Student: How does a binder grip a site that mixes acidic side chains, which want polar partners, with aromatic and aliphatic ones, which want cover from water? The target is a bacterial ArsR-family transcriptional regulator: MHPNIEAKAKVFKALGHPSRLAIVEALCDGELCVCDIVPVVGRDISTVSKHLSLLKEAGILQHSKRGTNVYYRLAMDCVPGFLSCLENFLGKRFEEQARAYASNSIKKM

The starting minibinder has 76 residues: VTTYANMSFAEMLSVLREYKRGRRLARRLRRTGSGEQREAARAEAEHIRISVARMALVIRKRFGRERAALFERLAA

The predicted pose of the binder on its target:
């Protein structure tokens, strides 16, 4: 299979939502049923289910049915690496902003 | 992205302590920071909330309900 620009864009579009990123992060620790994913995301079940479908259609997740329960897992194993890179950058920015704030507060005391 | 599935309970408590420090700082920045600082703080607070919820799931599954309840009390 030859990845192209359109295929790459489809993956990034699917990841480009806070709830879908939260779902993917939760699944980094292993598969979960929908009932466990919902409270982590903090949205209603119908909204979470739509996001799960979008992630599955993009090839990021796969699911399996076990009786009446549906379990999801990461199918795209490179996604945690993308998130780690982004988290490292964003964490540094937050720490820099926090230090700047604390320094100004100390000076004003 | 941090994964919690292979951490010990003690390691996850250490991570929680760091997240609680970050959560306190985010609260201060949300009240008194610049616009950019407030936005970064809001995003960090949400990341921490999600991460703590993920740890609680792992703890319940691996270490049982008593340790999960303790973790949730400490996370409050």
């Amino acid at each position: 299979m030859h990845p192209n620009i359109e295929a790459k864009a489809k993956v990034f579009k699917a990841l480009g939502h806070p709830s879908r990123l939260a779902i993917v992060e939760a699944l980094c620790d292993g598969e979960l049923c929908v009932c466990d994913i919902v409270p982590v995301v903090g949205r209603d079940i119908s909204t979470v289910s739509k996001h799960l479908s979008l992630l599955k259609e993009a090839g990021i997740l796969q699911h399996s049915k076990r009786g009446t329960n549906v379990y999801y897992r990461l199918a795209m194993d490179c996604v945690p690496g993308f998130l780690s890179c982004l988290e490292n950058f964003l964490g540094k920015r937050f720490e820099e902003q926090a230090r700047a704030y604390a320094s100004n507060s100390i000076k004003k005391m | 992205v941090t994964t919690y599935a292979n951490m010990s309970f003690a390691e996850m408590l250490s991570v929680l302590r760091e997240y609680k420090r970050g959560r306190r700082l985010a609260r201060r920045l949300r009240r008194t920071g610049s616009g950019e600082q407030r936005e970064a703080a809001r995003a960090e607070a949400e990341h921490i909330r999600i991460s703590v919820a993920r740890m609680a799931l792992v703890i319940r599954k691996r270490f049982g309900r008593e340790r999960a309840a303790l973790f949730e009390r400490l996370a409050a």

Tutor: We can weigh each swap against the running best, initially that starting design. All structures and outcomes here are computed, with no binding measured.

Student: Is V1M, in the binder's opening loop, tolerated without loss of affinity?

Tutor: Yes, predicted affinity is about unchanged. Methionine keeps valine's contacts with the target's Glu25, Cys28 and Glu87, trading Pro80 for Leu83 and Ser84. The backbone hydrogen bond to Ser84 persists.

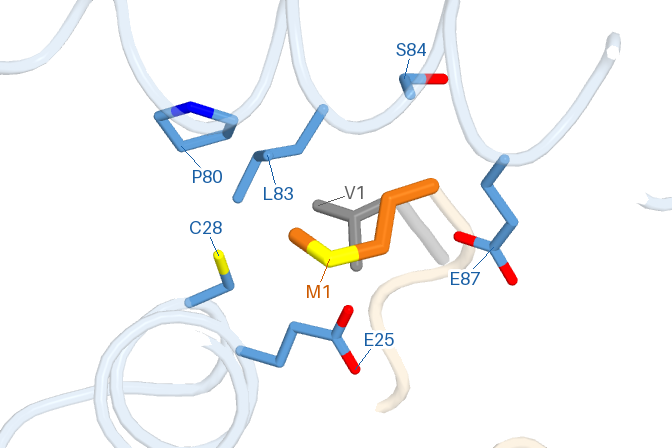
V1M, with the old side chain gray, the new one orange, and target Glu25, Cys28, Pro80, Leu83, Ser84 and Glu87 blue. Each close-up shows one of several predicted models, with close polar atoms joined by dashes; the text follows the consensus of the predictions, so the two can differ.

Student: Do L25F in helix 1 and A53G in helix 2 push affinity up or down?

Tutor: Neither, the prediction suggests. Leu25 rests against target Phe94 and Ala98, whereas phenylalanine finds no lasting partner, and glycine only grazes target Val40, where alanine packs. The contacts don't explain why these losses cost so little.

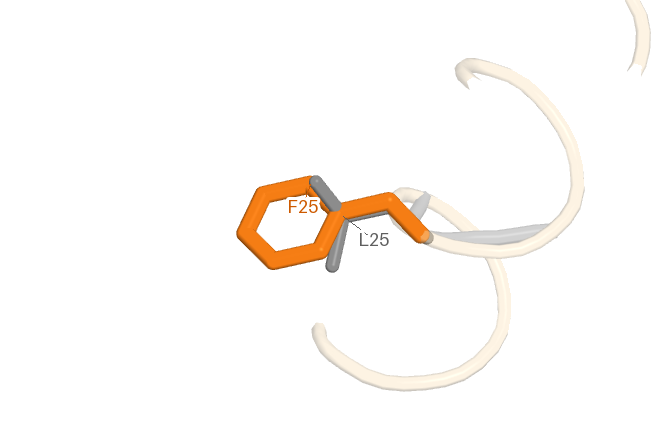
L25F, with the old binder laid onto the new pose and no target residue near enough to draw.

Student: Is binding diminished with G22K, in helix 1?

Tutor: No, it is predicted to be enhanced. Glycine scarcely reaches target Phe94, while lysine lies against the ring and forms a salt bridge with Glu95. A hydrocarbon stem with a positive tip plausibly suits those neighbors. Binder Leu29 and Ala40 also gain contact with target Gln97. This becomes the running best.

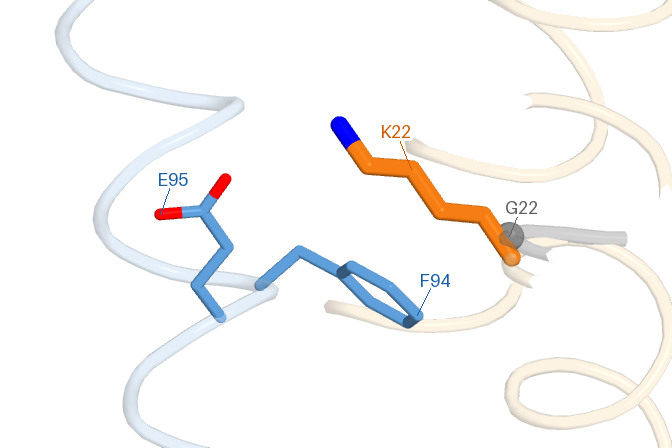
G22K beside target Phe94 and Glu95.

Student: Does the A53I variant bind more tightly or more loosely than the running best?

Tutor: More loosely, by prediction. Isoleucine meets target Val40 just as alanine does, but binder Lys61 loses its salt bridge to target Asp36. The branched bulk may nudge helix 2 out of place, so Ala53 stays.

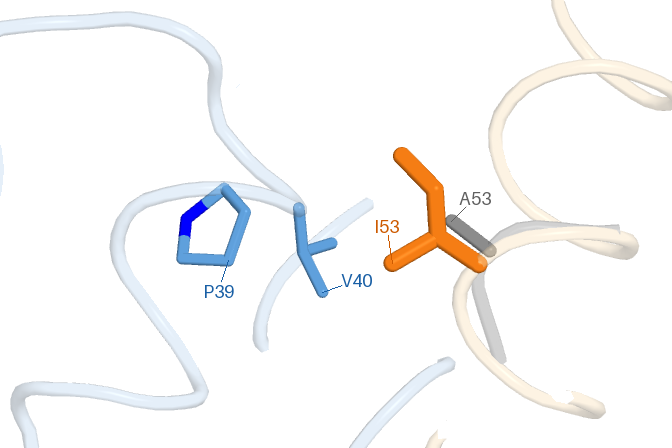
A53I near target Pro39 and Val40.

Student: Are L29M in helix 1 and A40V in helix 2 tolerated together?

Tutor: Yes, and modelled affinity even improves. Methionine retains leucine's contacts with target Gln97, Ala98 and Tyr101 and adds Phe94. Valine keeps alanine's Gln97 contact and also reaches Phe94, while binder Leu25 and Arg28 engage Tyr101. Fuller cover of these rings probably helps, though neither swap can be credited alone. Both carry forward.

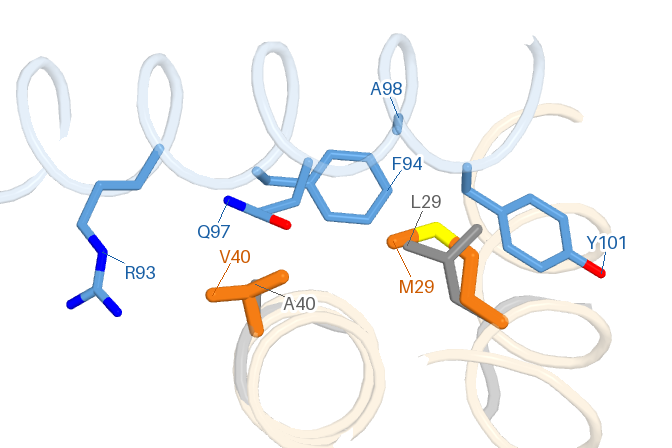
L29M and A40V among target Arg93, Phe94, Gln97, Ala98 and Tyr101.

Student: Which way do R49V and V58R, both in helix 2, move affinity?

Tutor: Neither way appreciably, as computed. Valine gives up Arg49's hydrogen bond to the backbone of target Val40. Arg58 keeps the old contact with target Asp29, adds Leu32 and bonds to the backbones of Ala26 and Gly30. Gains may offset losses, and neither swap is kept.

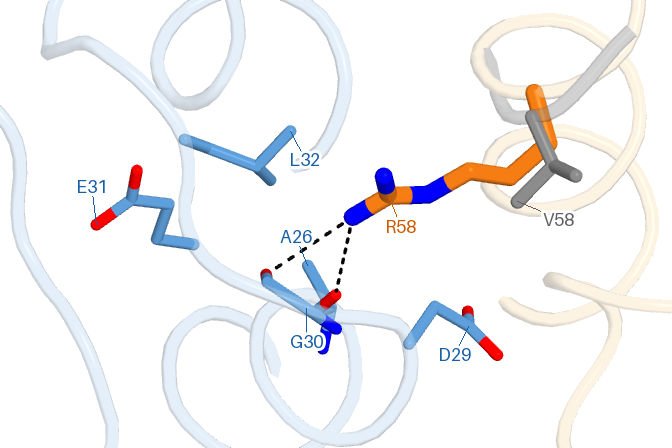
V58R with target Ala26, Asp29, Gly30, Glu31 and Leu32.

Student: Do A41G and L57I, along that same helix, diminish binding?

Tutor: No, predicted binding is undiminished, though no better. Glycine loses only alanine's glancing touch on target Phe94. Isoleucine stays against target Asp36 but lacks leucine's contact with Leu32, which appears dispensable.

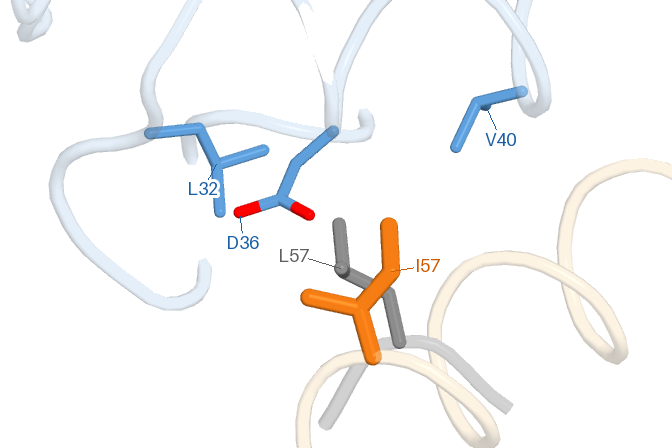
L57I near target Leu32, Asp36 and Val40.

Student: Is the variant with L57Q and R60E, also in helix 2, tighter or looser?

Tutor: Neither; it is expected to bind about as well. Glutamine preserves leucine's packing against target Leu32 and Asp36 and bonds to the Asp36 backbone. Glutamate forfeits Arg60's salt bridge to that aspartate, as like charges would suggest. The running best stands.

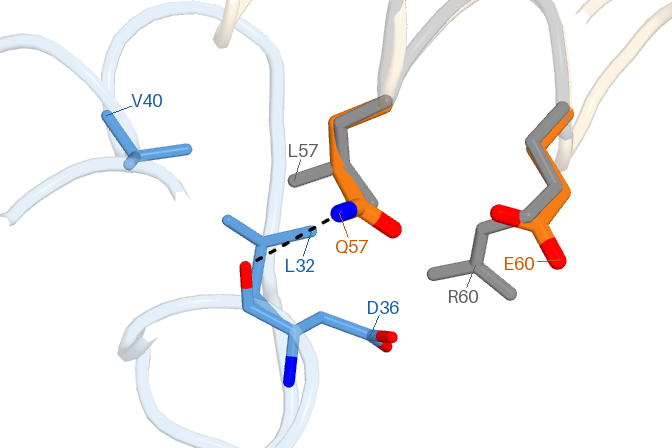
L57Q and R60E near target Leu32, Asp36 and Val40.

Student: Can the binder take Y4F in its opening loop and E36N in helix 2 without losing affinity?

Tutor: Yes, computed affinity holds level. Residue 4 bonds to target Asp29 through its backbone, so the tyrosine hydroxyl seems unnecessary. Shorter, neutral asparagine only brushes target Arg93 and Gln97, losing Glu36's salt bridge and packing at little apparent cost.

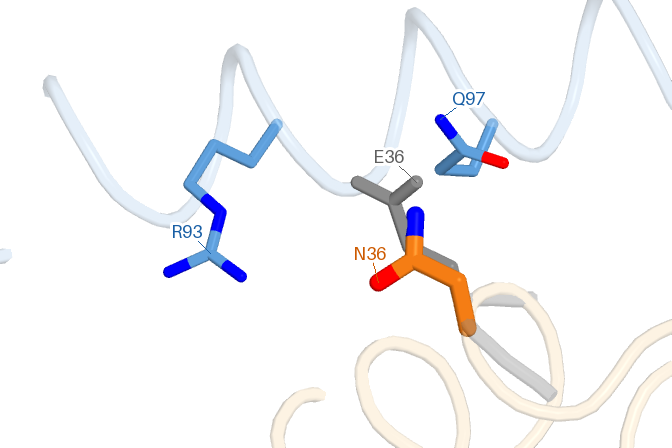
E36N beside target Arg93 and Gln97.

Student: What is your view of M29V with R49W: up or down?

Tutor: Down, and by a large predicted margin. Of Met29's target partners, Phe94, Gln97, Ala98 and Tyr101, valine retains only Tyr101. Tryptophan leans on target Val40 in place of arginine's hydrogen bond. Since losing that bond is tolerated in the R49V variant, I suspect the shortened residue 29, but tryptophan's bulk could contribute. Both are dropped.

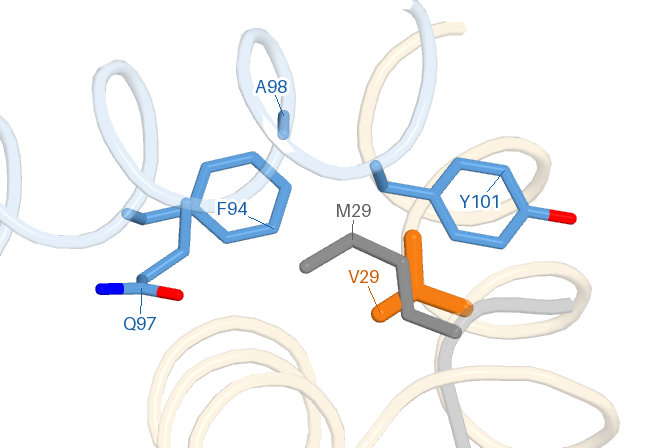
M29V with target Phe94, Gln97, Ala98 and Tyr101.

Student: Does T32Q, in helix 1, weaken binding?

Tutor: No, modelled binding is much the same. Glutamine hydrogen-bonds to target Tyr101 as threonine does, so either polar group seems adequate, although binder Arg28 loses its backbone bond to that tyrosine. Thr32 stays.

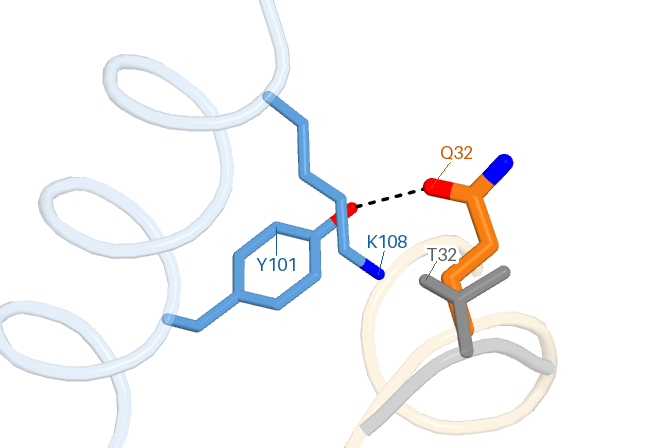
T32Q near target Tyr101 and Lys108.

Student: Would V40I with R60N bind more tightly or more loosely?

Tutor: About equally, by prediction, so neither is adopted. Isoleucine keeps valine's contacts with target Phe94 and Gln97 and extends to Arg93, while asparagine loses the salt bridge to target Asp36. The effects may cancel, or both may be small.

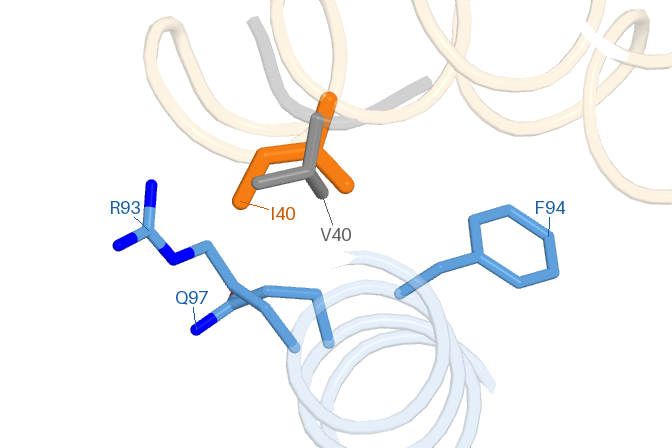
V40I beside target Arg93, Phe94 and Gln97.

Student: Is R49Y tolerated on its own?

Tutor: Yes, with predicted affinity essentially unchanged. Tyrosine merely skims target Pro39 and Val40, giving up arginine's bond to the Val40 backbone. That suggests the bond matters little, and strengthens my suspicion of M29V.

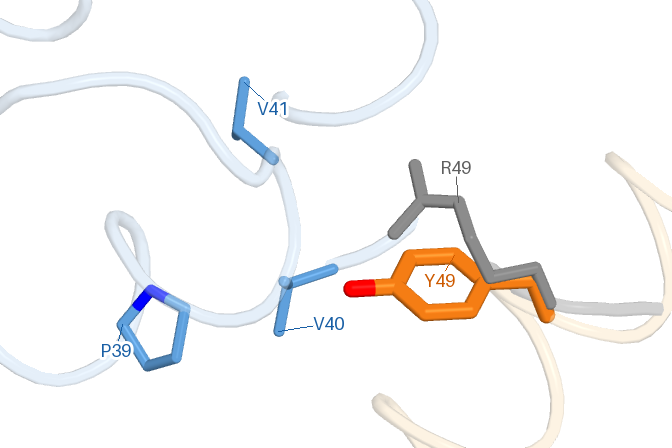
R49Y near target Pro39, Val40 and Val41.

Student: Do S51Q and L57V, in helix 2, raise or lower affinity?

Tutor: They raise it in the prediction, and both join the running best. Ser51 has no stable partner, whereas the longer glutamine hydrogen-bonds to target Glu25. Valine keeps leucine's contact with target Asp36 but loses Leu32, and binder Arg54 now touches target Val40. The new hydrogen bond is a plausible cause, but no variant separates the swaps.

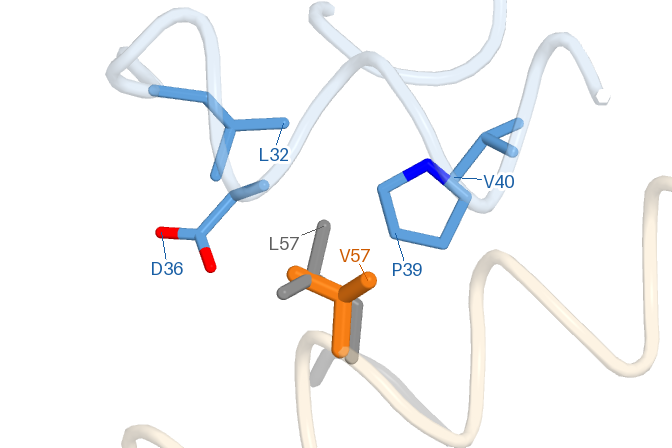
L57V with target Leu32, Asp36, Pro39 and Val40.

Student: Is binding reduced by Q37M and R60K, on the same helix?

Tutor: No, it is computed to be similar, and the running best stands. Methionine lies against target Gln97 and Tyr101 as glutamine does, and lysine preserves the salt bridge to target Asp36. Each seems to fill its predecessor's role.

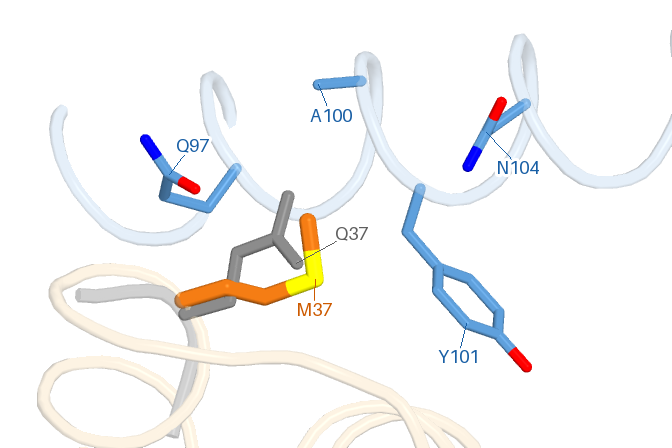
Q37M among target Gln97, Ala100, Tyr101 and Asn104.

Student: And is V40S with A53I tighter or looser than the running best?

Tutor: Looser, the prediction says. Small, polar serine keeps valine's contact with target Gln97 but loses Phe94, and binder Glu36 loses its salt bridge to target Arg93. Isoleucine touches target Pro39 as well as Val40. Because A53I also fares worse alone, serine's share is uncertain.

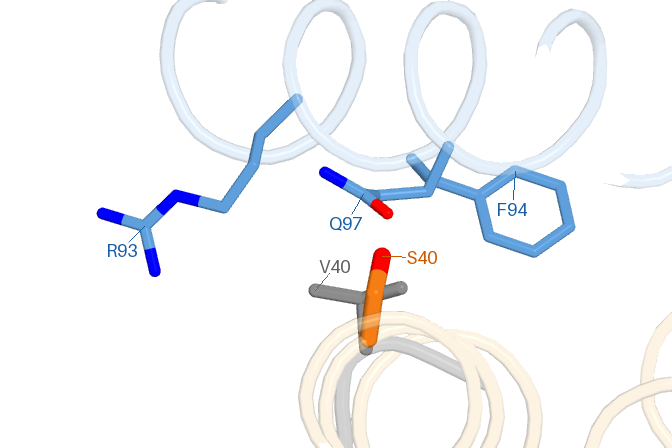
V40S beside target Arg93, Phe94 and Gln97.

Student: Which design is best overall?

Tutor: The one carrying G22K, L29M, A40V, S51Q and L57V, predicted to bind far better than the start, with a confidently modelled interface: VTTYANMSFAEMLSVLREYKRKRRLARRMRRTGSGEQREVARAEAEHIRIQVARMAVVIRKRFGRERAALFERLAA

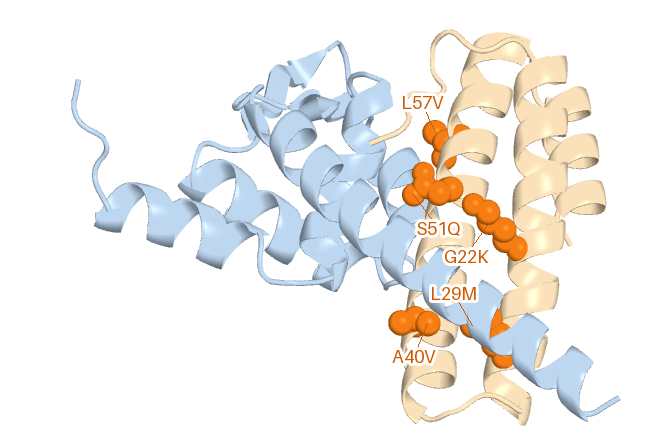
The final complex, with the target pale blue, the binder pale orange and side chains that differ from the start as orange spheres.

Student: So what does this target want from a binder?

Tutor: The predictions favor nonpolar cover for target Phe94, Gln97, Ala98 and Tyr101, supplied jointly by a long methionine at binder position 29 and valine at 40. They also favor lysine over glycine at 22, although its contacts do not persist in the final model.

On the acidic side, the favored design has binder Gln51 bonding to target Glu25, binder Arg54 pairing with target Glu25 and Asp29, and the opening loop's backbone holding target Asp29 and Ser84. Arg54 is never varied, so its importance is inferred from contacts. Binder positions 57 and 60 accept varied chemistry, and 49 need not be arginine.

The predictions favor keeping binder position 53 small, avoiding isoleucine there with or without serine at 40, and above all avoiding a short, branched valine at 29 combined with tryptophan at 49.